# Heavy- and light-chain edits against a cyclophilin-like domain

The target is a bacterial cyclophilin-like domain-containing protein, and the binder is an antibody Fv. The site poses a mixed chemical problem. Target strands offer a greasy patch (L50, Y56, F81, C85, V87) beside polar N53 and acidic E54. Around them, loops carry N51, S67, basic R69 and the stretch F93 to Y99. A binder must bury the apolar surface while satisfying its polar rim. All structures and binding outcomes here are computed, not measured.

Target sequence: MSAACPAAAAEKLTITVTVAGKSFTIVLDDSVTTRALTARLPLELRMSDLNGNEKYAALGAPLPTRSERPGQIRAGDFMLFGDDCLVLFYETFPSAYSYTHLGRADDPEGLSQALGDGDVTVLFERKR

Starting design: VH: QVQLQESGPGLVKPSQTLSLTCSFSGFSLSMLFYLVGWIRQPSGKGLEWLAHIEGSGSKYYNPSLKSRLTISKDTSKNQVSLKITSVTAADTAVYFCARNEDDYINYHDWGQGTLVTVSS VL: DIQMTQSTSSLSASVGDRVTITCRASQDIDNFLSWYQQKPGKAVKLLIYYADNLQSGVPSRFSGSGSGTDYTLTISSLQQEDFATYFCLQEYSDSLTFGQGTKLEIK

In silico complex, binder last:
């Protein structure tokens, strides 16, 4: 019995980020990195807060990287720091660090409120 | 608070490799988010940025010197190192390491510097 | 490579003067610029980051301004302890570049 044929997304990969019972969509880049990430979903991660700007968590195993300095981070940006640290930004600020760009939330405004202060558990899933 | 200390050979002969080490107290390279840079200053001259390394392991080099520079870190020793190959008299300088604070490139914490003389 | 030019290499002023030090970038650096103070025998000190943010612990007589390619460090009322060499640093590109420095001498 063959597995159900998955519907191919046109030109975009998307994932769902669920936090505090609220869901957000992230539109992913089409890259070797984001395809490697989606192959590891679902992931439930306890994410730490950094500087009131971002939440981060290590995956524990590396992804492919193409690190660049973005300069300006924007609320809703989703990135990889180093080769295994997912970073979800909820503020707009200039940053000195290099990241592999993964994608961007399509509605960043509510994301900051839902993420809240301190550590937070975030569920990353393929969008159905 | 955070303190940085450079260590180097003092004197190096031309054509040899210069090795420098930056040691930290009040700060651990096992943290993920940081940036450590190397800057040098020849006597009576300005500051020249050489390289920096991020906690991620990403490395950036002064392009005019890139072929001779290697920056690395050793988390277990809590040290960042810089090597400069094929040194000449032009490499005689005081060498500083510096660390950012927060997400910005704001070399906030600097070492006192270590003089390296290339004798020829 | 982004070139940073501090057109004045040396500047003399008296205590109480308003002093400006300028830095010009060879291209737009989008406010990715810091100012540093160096005194003989002292560790280099950060004054201003991201063009106009005053670093904690730095006296309020120091301020930064500018955008695009042109940036300015201002000391509103010069003090005896402010004689030093001042450097700008661009942090926009993957290769960081200091200006040549401006030596401020107190008359």
């Amino acid at each position: 019995m063959s597995a159900a044929c998955p519907a191919a997304a046109a030109e975009k990969l998307t994932i769902t980020v669920t936090v505090a019972g609220k869901s957000f969509t992230i539109v992913l880049d089409d890259s070797v990195t984001t395809r490697a990430l989606t192959a590891r979903l679902p992931l439930e991660l306890r994410m730490s807060d950094l500087n009131g700007n971002e939440k981060y968590a290590a995956l524990g195993a590396p992804l492919p990287t193409r690190s660049e300095r973005p300069g300006q981070i924007r609320a809703g940006d989703f990135m990889l720091f180093g080769d295994d640290c997912l970073v979800l930004f909820y503020e707009t600020f200039p940053s000195a660090y290099s990241y592999t760009h993964l994608g961007r939330a399509d509605d960043p405004e509510g994301l900051s409120q839902a993420l809240g202060d301190g550590d937070v558990t975030v569920l990353f899933e393929r969008k159905r | 608070q955070v303190q940085l200390q450079e260590s180097g050979p003092g004197l190096v002969k031309p054509s040899q490799t210069l090795s420098l080490t930056c040691s930290f107290s009040g700060f651990s390279l096992s943290m993920l988010f940081y940036l450590v840079g190397w800057i040098r200053q020849p006597s009576g001259k300005g500051l020249e940025w050489l390289a920096h390394i991020e906690g991620s392991g990403s490395k950036y080099y002064n392009p005019s010197l890139k072929s001779r520079l290697t920056i690395s870190k050793d988390t277990s020793k809590n040290q960042v190192s810089l090597k400069i190959t094929s040194v000449t008299a032009a490499d005689t300088a005081v060498y500083f390491c510096a660390r950012n604070e927060d997400d910005y490139i704001n070399y906030h914490d600097w070492g006192q510097g270590t003089l390296v003389t290339v004798s020829s | 490579d982004i070139q940073m030019t501090q057109s004045t290499s040396s500047l003399s002023a008296s205590v109480g003067d308003r002093v400006t030090i300028t830095c010009r970038a060879s291209q737009d650096i989008d406010n990715f610029l810091s100012w540093y103070q160096q005194k003989p025998g002292k560790a280099v000190k950060l004054l201003i980051y991201y063009a106009d943010n005053l670093q904690s612990g730095v006296p309020s007589r120091f301020s930064g301004s500018g955008s695009g390619t042109d940036y300015t460090l201002t000391i509103s009322s010069l003090q005896q302890e402010d004689f030093a060499t001042y450097f700008c640093l661009q942090e926009y590109s993957d290769s960081l570049t200091f200006g040549q420095g401006t030596k401020l001498e107190i008359k």

Residues are numbered sequentially along each chain. In the starting model, heavy-chain L32 and F33 cover the greasy patch, heavy-chain CDR-H3 lies along the 93–97 loop, and light-chain CDR-L3 holds R69, partly through a salt bridge from D94.

## Light-chain Y50F

The first design makes one edit in CDR-L2, light-chain Y50F, and its predicted affinity is essentially unchanged. The starting design remains the parent sequence. Y50 packs on target P94, and F50 does the same. The hydroxyl probably matters little here, since the aromatic ring supplies the only modelled contact.

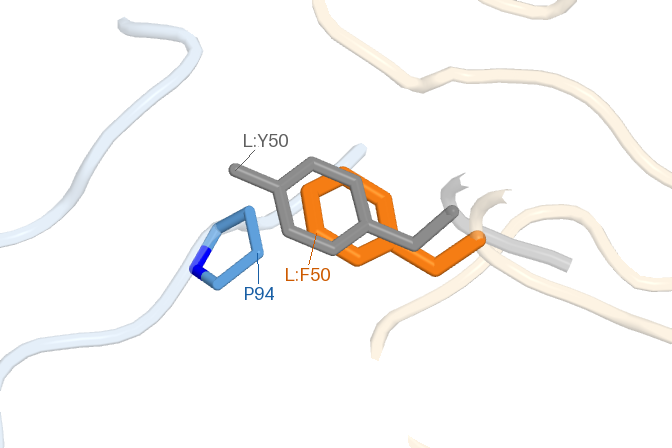
Light-chain Y50F beside target P94, with the old side chain in gray, the new one in orange and the target in blue. Throughout, dashed lines are the polar contacts of just the one model drawn; the discussion ignores those that don't recur across predictions.

## Heavy-chain N100F and D103L with light-chain F32H and L96I

This design combines four edits, heavy-chain N100F and D103L and light-chain F32H and L96I, and falls far behind in the prediction. The parent sequence stands. N100 hydrogen-bonds to target Y97, D103 hydrogen-bonds to N51 and packs on F93 and Y97, light-chain F32 packs on G71 and P94, and L96 only grazes R69. The variant has no reliable modelled placement on the target. Losing two polar CDR-H3 side chains may contribute, but the edits cannot be separated.

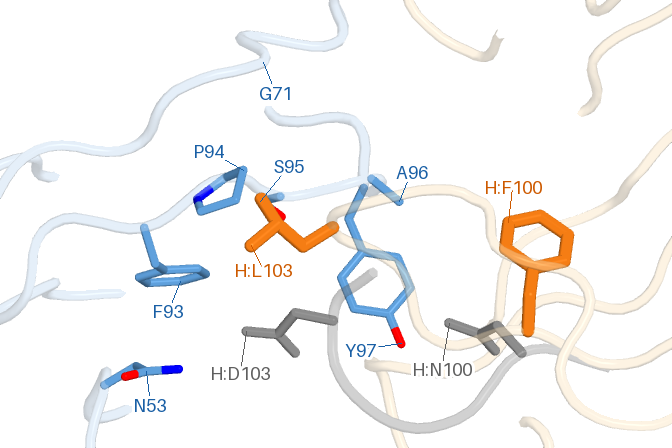
Heavy-chain N100F and D103L, laid onto the earlier design's pose, near target N53, F93 and Y97.

## Heavy-chain Y34D

Heavy-chain Y34D, in CDR-H1, is predicted to impair binding severely, so it is not kept. In the parent sequence, the backbone of Y34 hydrogen-bonds to target Y97; with D34 the model finds no dependable pose. A backbone bond does not by itself explain such sensitivity to the side chain. Placing a charge where an aromatic ring sat is the likelier problem.

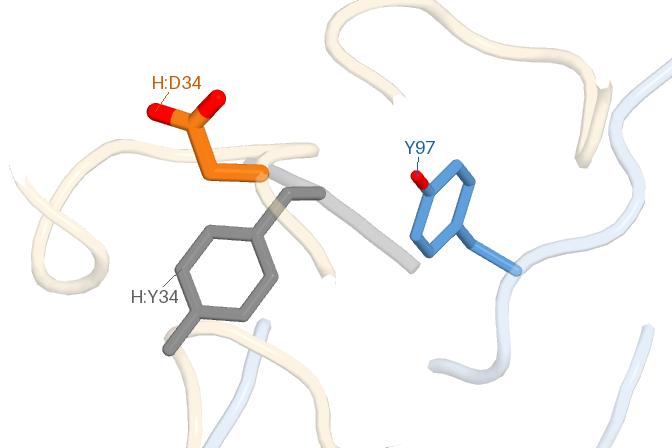
Heavy-chain Y34D near target Y97.

## Heavy-chain S58D

Heavy-chain S58D, in CDR-H2, comes out ahead in the prediction and becomes the new parent sequence. S58 makes only marginal contact with target S67 and S98, whereas D58 hydrogen-bonds to S67. The longer, polar side chain plausibly suits this hydroxyl-bearing part of the target.

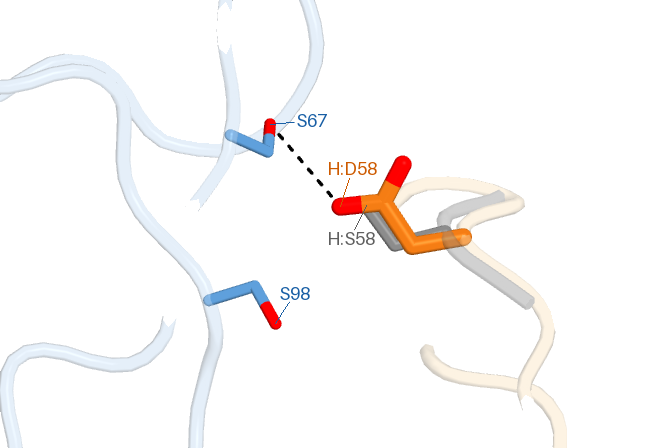
Heavy-chain S58D with target S67 and S98.

## Heavy-chain Y34K

With heavy-chain Y34K, computed binding goes down sharply, and D58 is carried forward without it. The backbone bond from Y34 to target Y97 is again the contact at stake, and again no trustworthy pose emerges. Lysine carries the opposite charge to aspartate yet fares as badly, which suggests that the position disfavors charge of either sign.

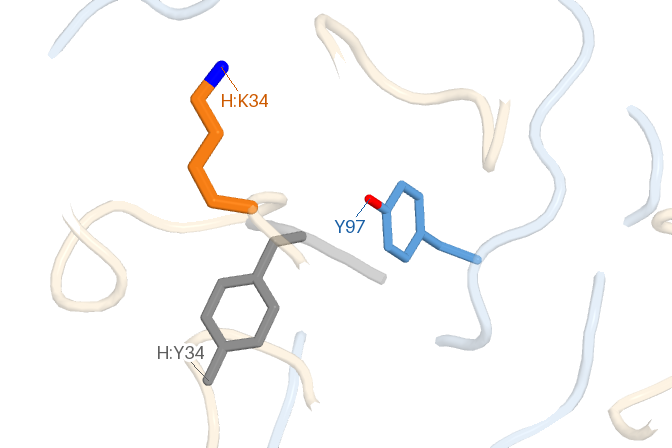
Heavy-chain Y34K near target Y97.

## Light-chain F32W

Light-chain F32W, in CDR-L1, leaves the prediction about level, and the parent sequence keeps F32. Phenylalanine packs on target G71 and P94; tryptophan keeps both contacts and extends to S95 and A96. The larger aromatic surface fits, but the added contacts bring no clear predicted gain.

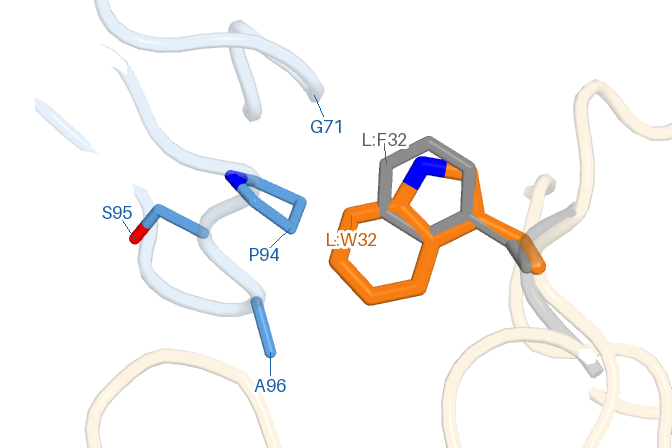
Light-chain F32W over target G71, P94, S95 and A96.

## Heavy-chain L32F, Y34S, N100L and D103E

Four heavy-chain edits enter together, L32F, Y34S, N100L and D103E, and predicted affinity falls drastically. None is retained. In the parent sequence, L32 packs on target F81 and C85, the Y34 backbone and N100 both hydrogen-bond to Y97, and D103 hydrogen-bonds to N51 and N53. The new complex cannot be placed with confidence. Swapping polar N100 for leucine could remove a useful bond, but no single edit can be blamed.

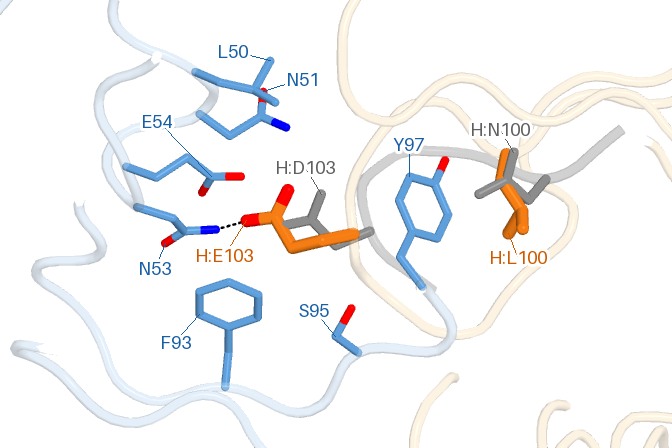
Heavy-chain N100L and D103E near target N51, N53, F93 and Y97.

## Heavy-chain S56T

Heavy-chain S56T, in CDR-H2, comes out behind in the prediction, and S56 stays. Serine packs on target F81, and threonine adds contact with G82. Elsewhere, heavy-chain D103 loses its hydrogen bond to N53, and the light-chain Y92 backbone loses its bond to R69. The extra methyl may crowd this spot, at a cost to those polar contacts.

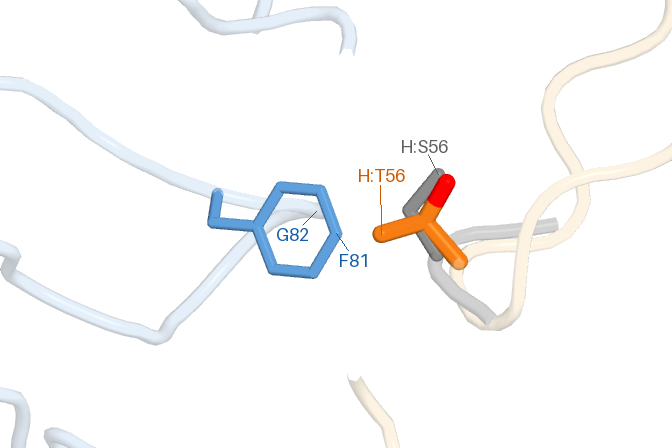
Heavy-chain S56T against target F81 and G82.

## Heavy-chain L35G

The predicted effect of heavy-chain L35G is strongly negative, and the parent sequence is unchanged. L35, in CDR-H1, makes only slight contact with target Y97, so lost contact alone does not account for the size of the drop or for the absence of a credible pose. Glycine removes the whole hydrophobic side chain and adds flexibility, which may unsettle the loop.

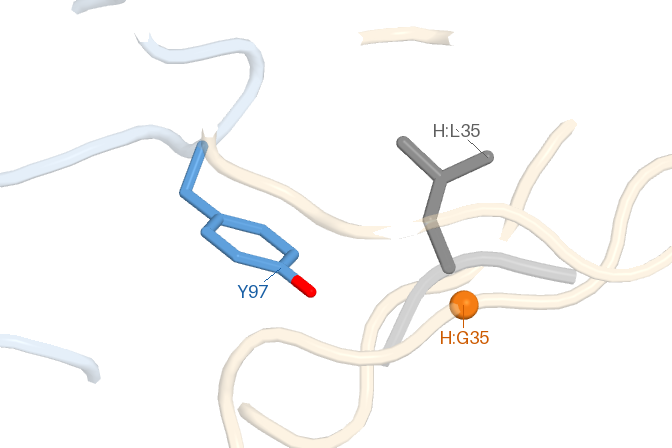
Heavy-chain L35G, laid onto the earlier design's pose, near target Y97.

## Heavy-chain D103Y

Heavy-chain D103Y is predicted to impair binding, though less severely than L35G, and D103 is retained. Tyrosine keeps the hydrogen bonds to target N51 and N53, adds one to E54, and packs more widely. It also removes a negative charge close to E54. Contacts alone would suggest a gain, so they do not explain the result; the bulk of the ring may carry a cost they do not show.

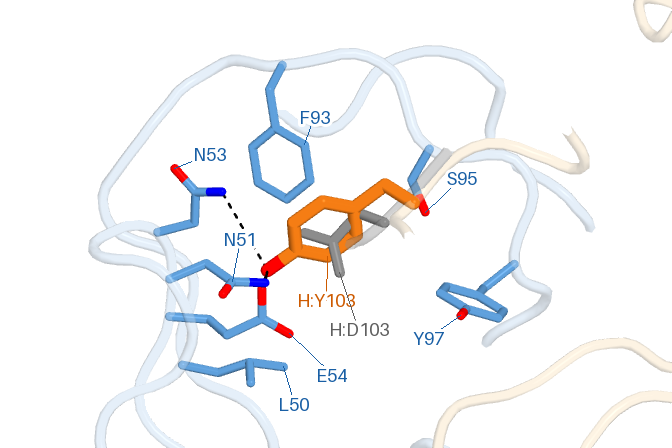
Heavy-chain D103Y among target N51, N53, E54, F93 and Y97.

## Light-chain Y50F with heavy-chain D58 present

Light-chain Y50F is tried again, now alongside heavy-chain D58, and computed binding again barely moves. Y50 is kept. Both rings pack on target P94, consistent with a contact that depends on the aromatic face rather than the hydroxyl.

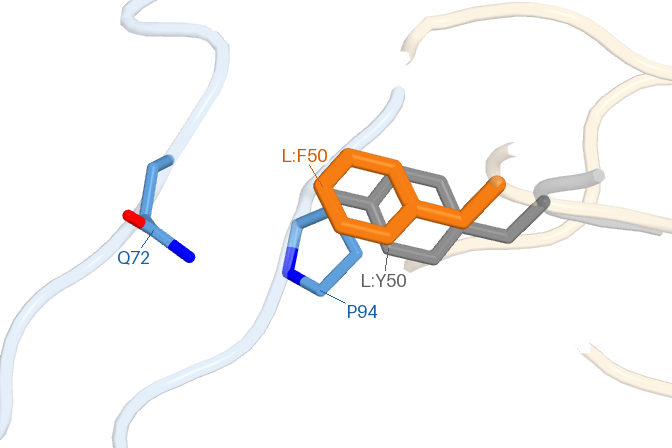
Light-chain Y50F near target Q72 and P94.

## Heavy-chain I105V

Heavy-chain I105V, in CDR-H3, makes no appreciable difference to the prediction, and I105 remains. Both side chains pack on target A96. They are similar in shape and polarity, so a near-neutral result is unsurprising.

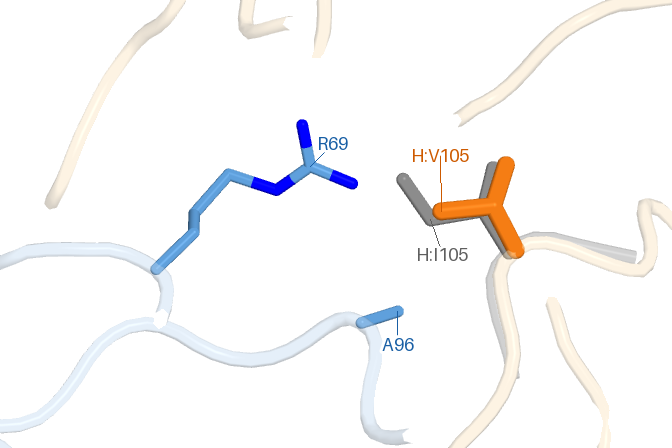
Heavy-chain I105V near target R69 and A96.

## Light-chain L96W

Light-chain L96W, in CDR-L3, is predicted to improve binding and joins D58 in the parent sequence. L96 has no steady target contact, while W96 packs on target A96, probably because its broad aromatic surface reaches further. The interface also shifts: heavy-chain Y60 now packs on R69, and the D102 side chain bonds to N51, while I105 gives up its packing on A96.

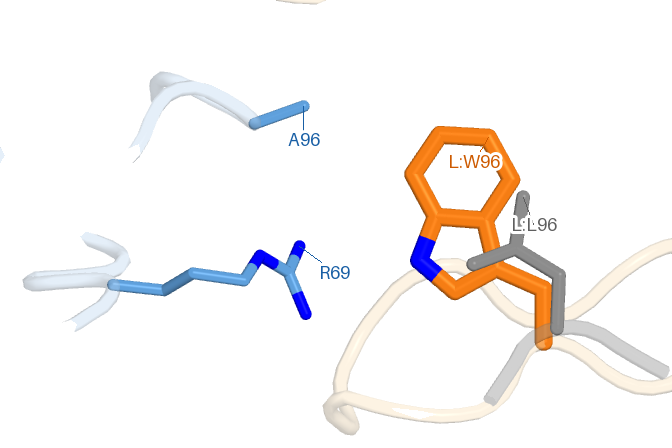
Light-chain L96W with target R69 and A96.

## Heavy-chain Y34F, D102P, Y104R and I105P

This design carries four heavy-chain edits, Y34F, D102P, Y104R and I105P, and comes out ahead in the prediction. All four are carried forward. F34 now only grazes target Y97, P102 bonds to N51 through its backbone instead of its side chain, and R104 gives up the packing of Y104 on P94. P105 packs on P94 and A96, where I105 had no steady contact. Two prolines may stiffen CDR-H3, but the gain belongs to the set, not to any one edit.

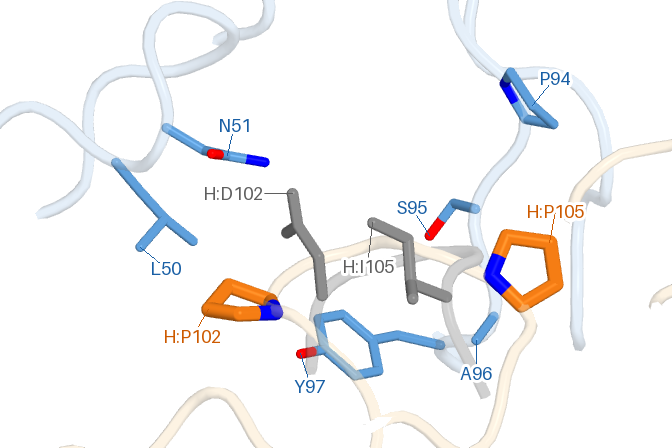
Heavy-chain D102P and I105P near target N51, P94, A96 and Y97.

## Heavy-chain N100D

Heavy-chain N100D leaves predicted affinity roughly where it was, so N100 stays. Either side chain hydrogen-bonds to target Y97 and packs on it. Some neighboring backbone bonds rearrange, but polarity at this position appears to matter more than charge.

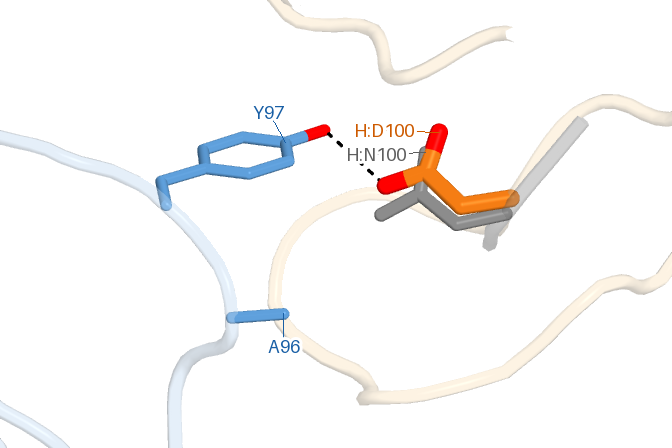
Heavy-chain N100D near target A96 and Y97.

## The resulting design

The best design combines heavy-chain Y34F, S58D, D102P, Y104R and I105P with light-chain L96W. Its computed binding is far above that of the starting design, and its modelled interface is confident.

Final design: VH: QVQLQESGPGLVKPSQTLSLTCSFSGFSLSMLFFLVGWIRQPSGKGLEWLAHIEGSGDKYYNPSLKSRLTISKDTSKNQVSLKITSVTAADTAVYFCARNEPDRPNYHDWGQGTLVTVSS VL: DIQMTQSTSSLSASVGDRVTITCRASQDIDNFLSWYQQKPGKAVKLLIYYADNLQSGVPSRFSGSGSGTDYTLTISSLQQEDFATYFCLQEYSDSWTFGQGTKLEIK

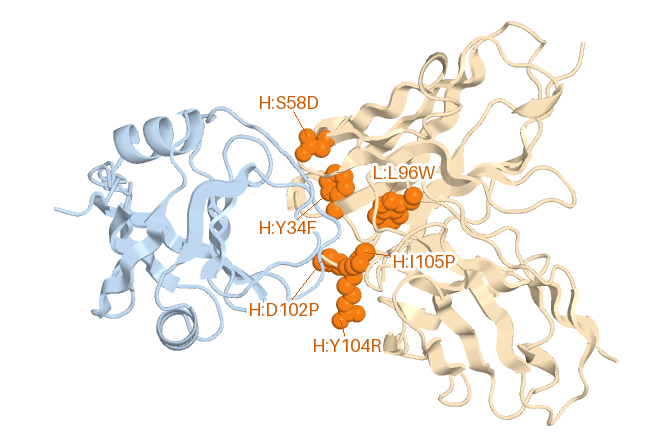
The whole final complex, with the target in pale blue, the binder in pale orange and the side chains that differ from the start as orange spheres.

## What this target wants from a binder

The predictions favor a hydrophobic CDR-H1 over the target's greasy patch, where heavy-chain L32 and F33 cover F81 and its neighbors. Position 34 appears to want an aromatic side chain: aspartate and lysine each fail alone, and serine fails within a set, while phenylalanine is accepted within a favorable one. L35 should keep its bulk.

At the polar rim, an acidic residue at heavy-chain 58 suits S67, and a small serine is preferred at 56. Heavy-chain 100 favors a polar side chain facing Y97, either asparagine or aspartate. D103 is best left alone: tyrosine is worse by itself, and leucine and glutamate appear only in failed sets.

Along the P94–A96 loop, the light chain favors aromatic surface: either ring at 50, phenylalanine or tryptophan at 32, and tryptophan at 96. Proline at heavy-chain 102 and 105 is promising but untested apart from its companions. Light-chain D94, never varied, pairs its charge with R69 and is sensibly kept.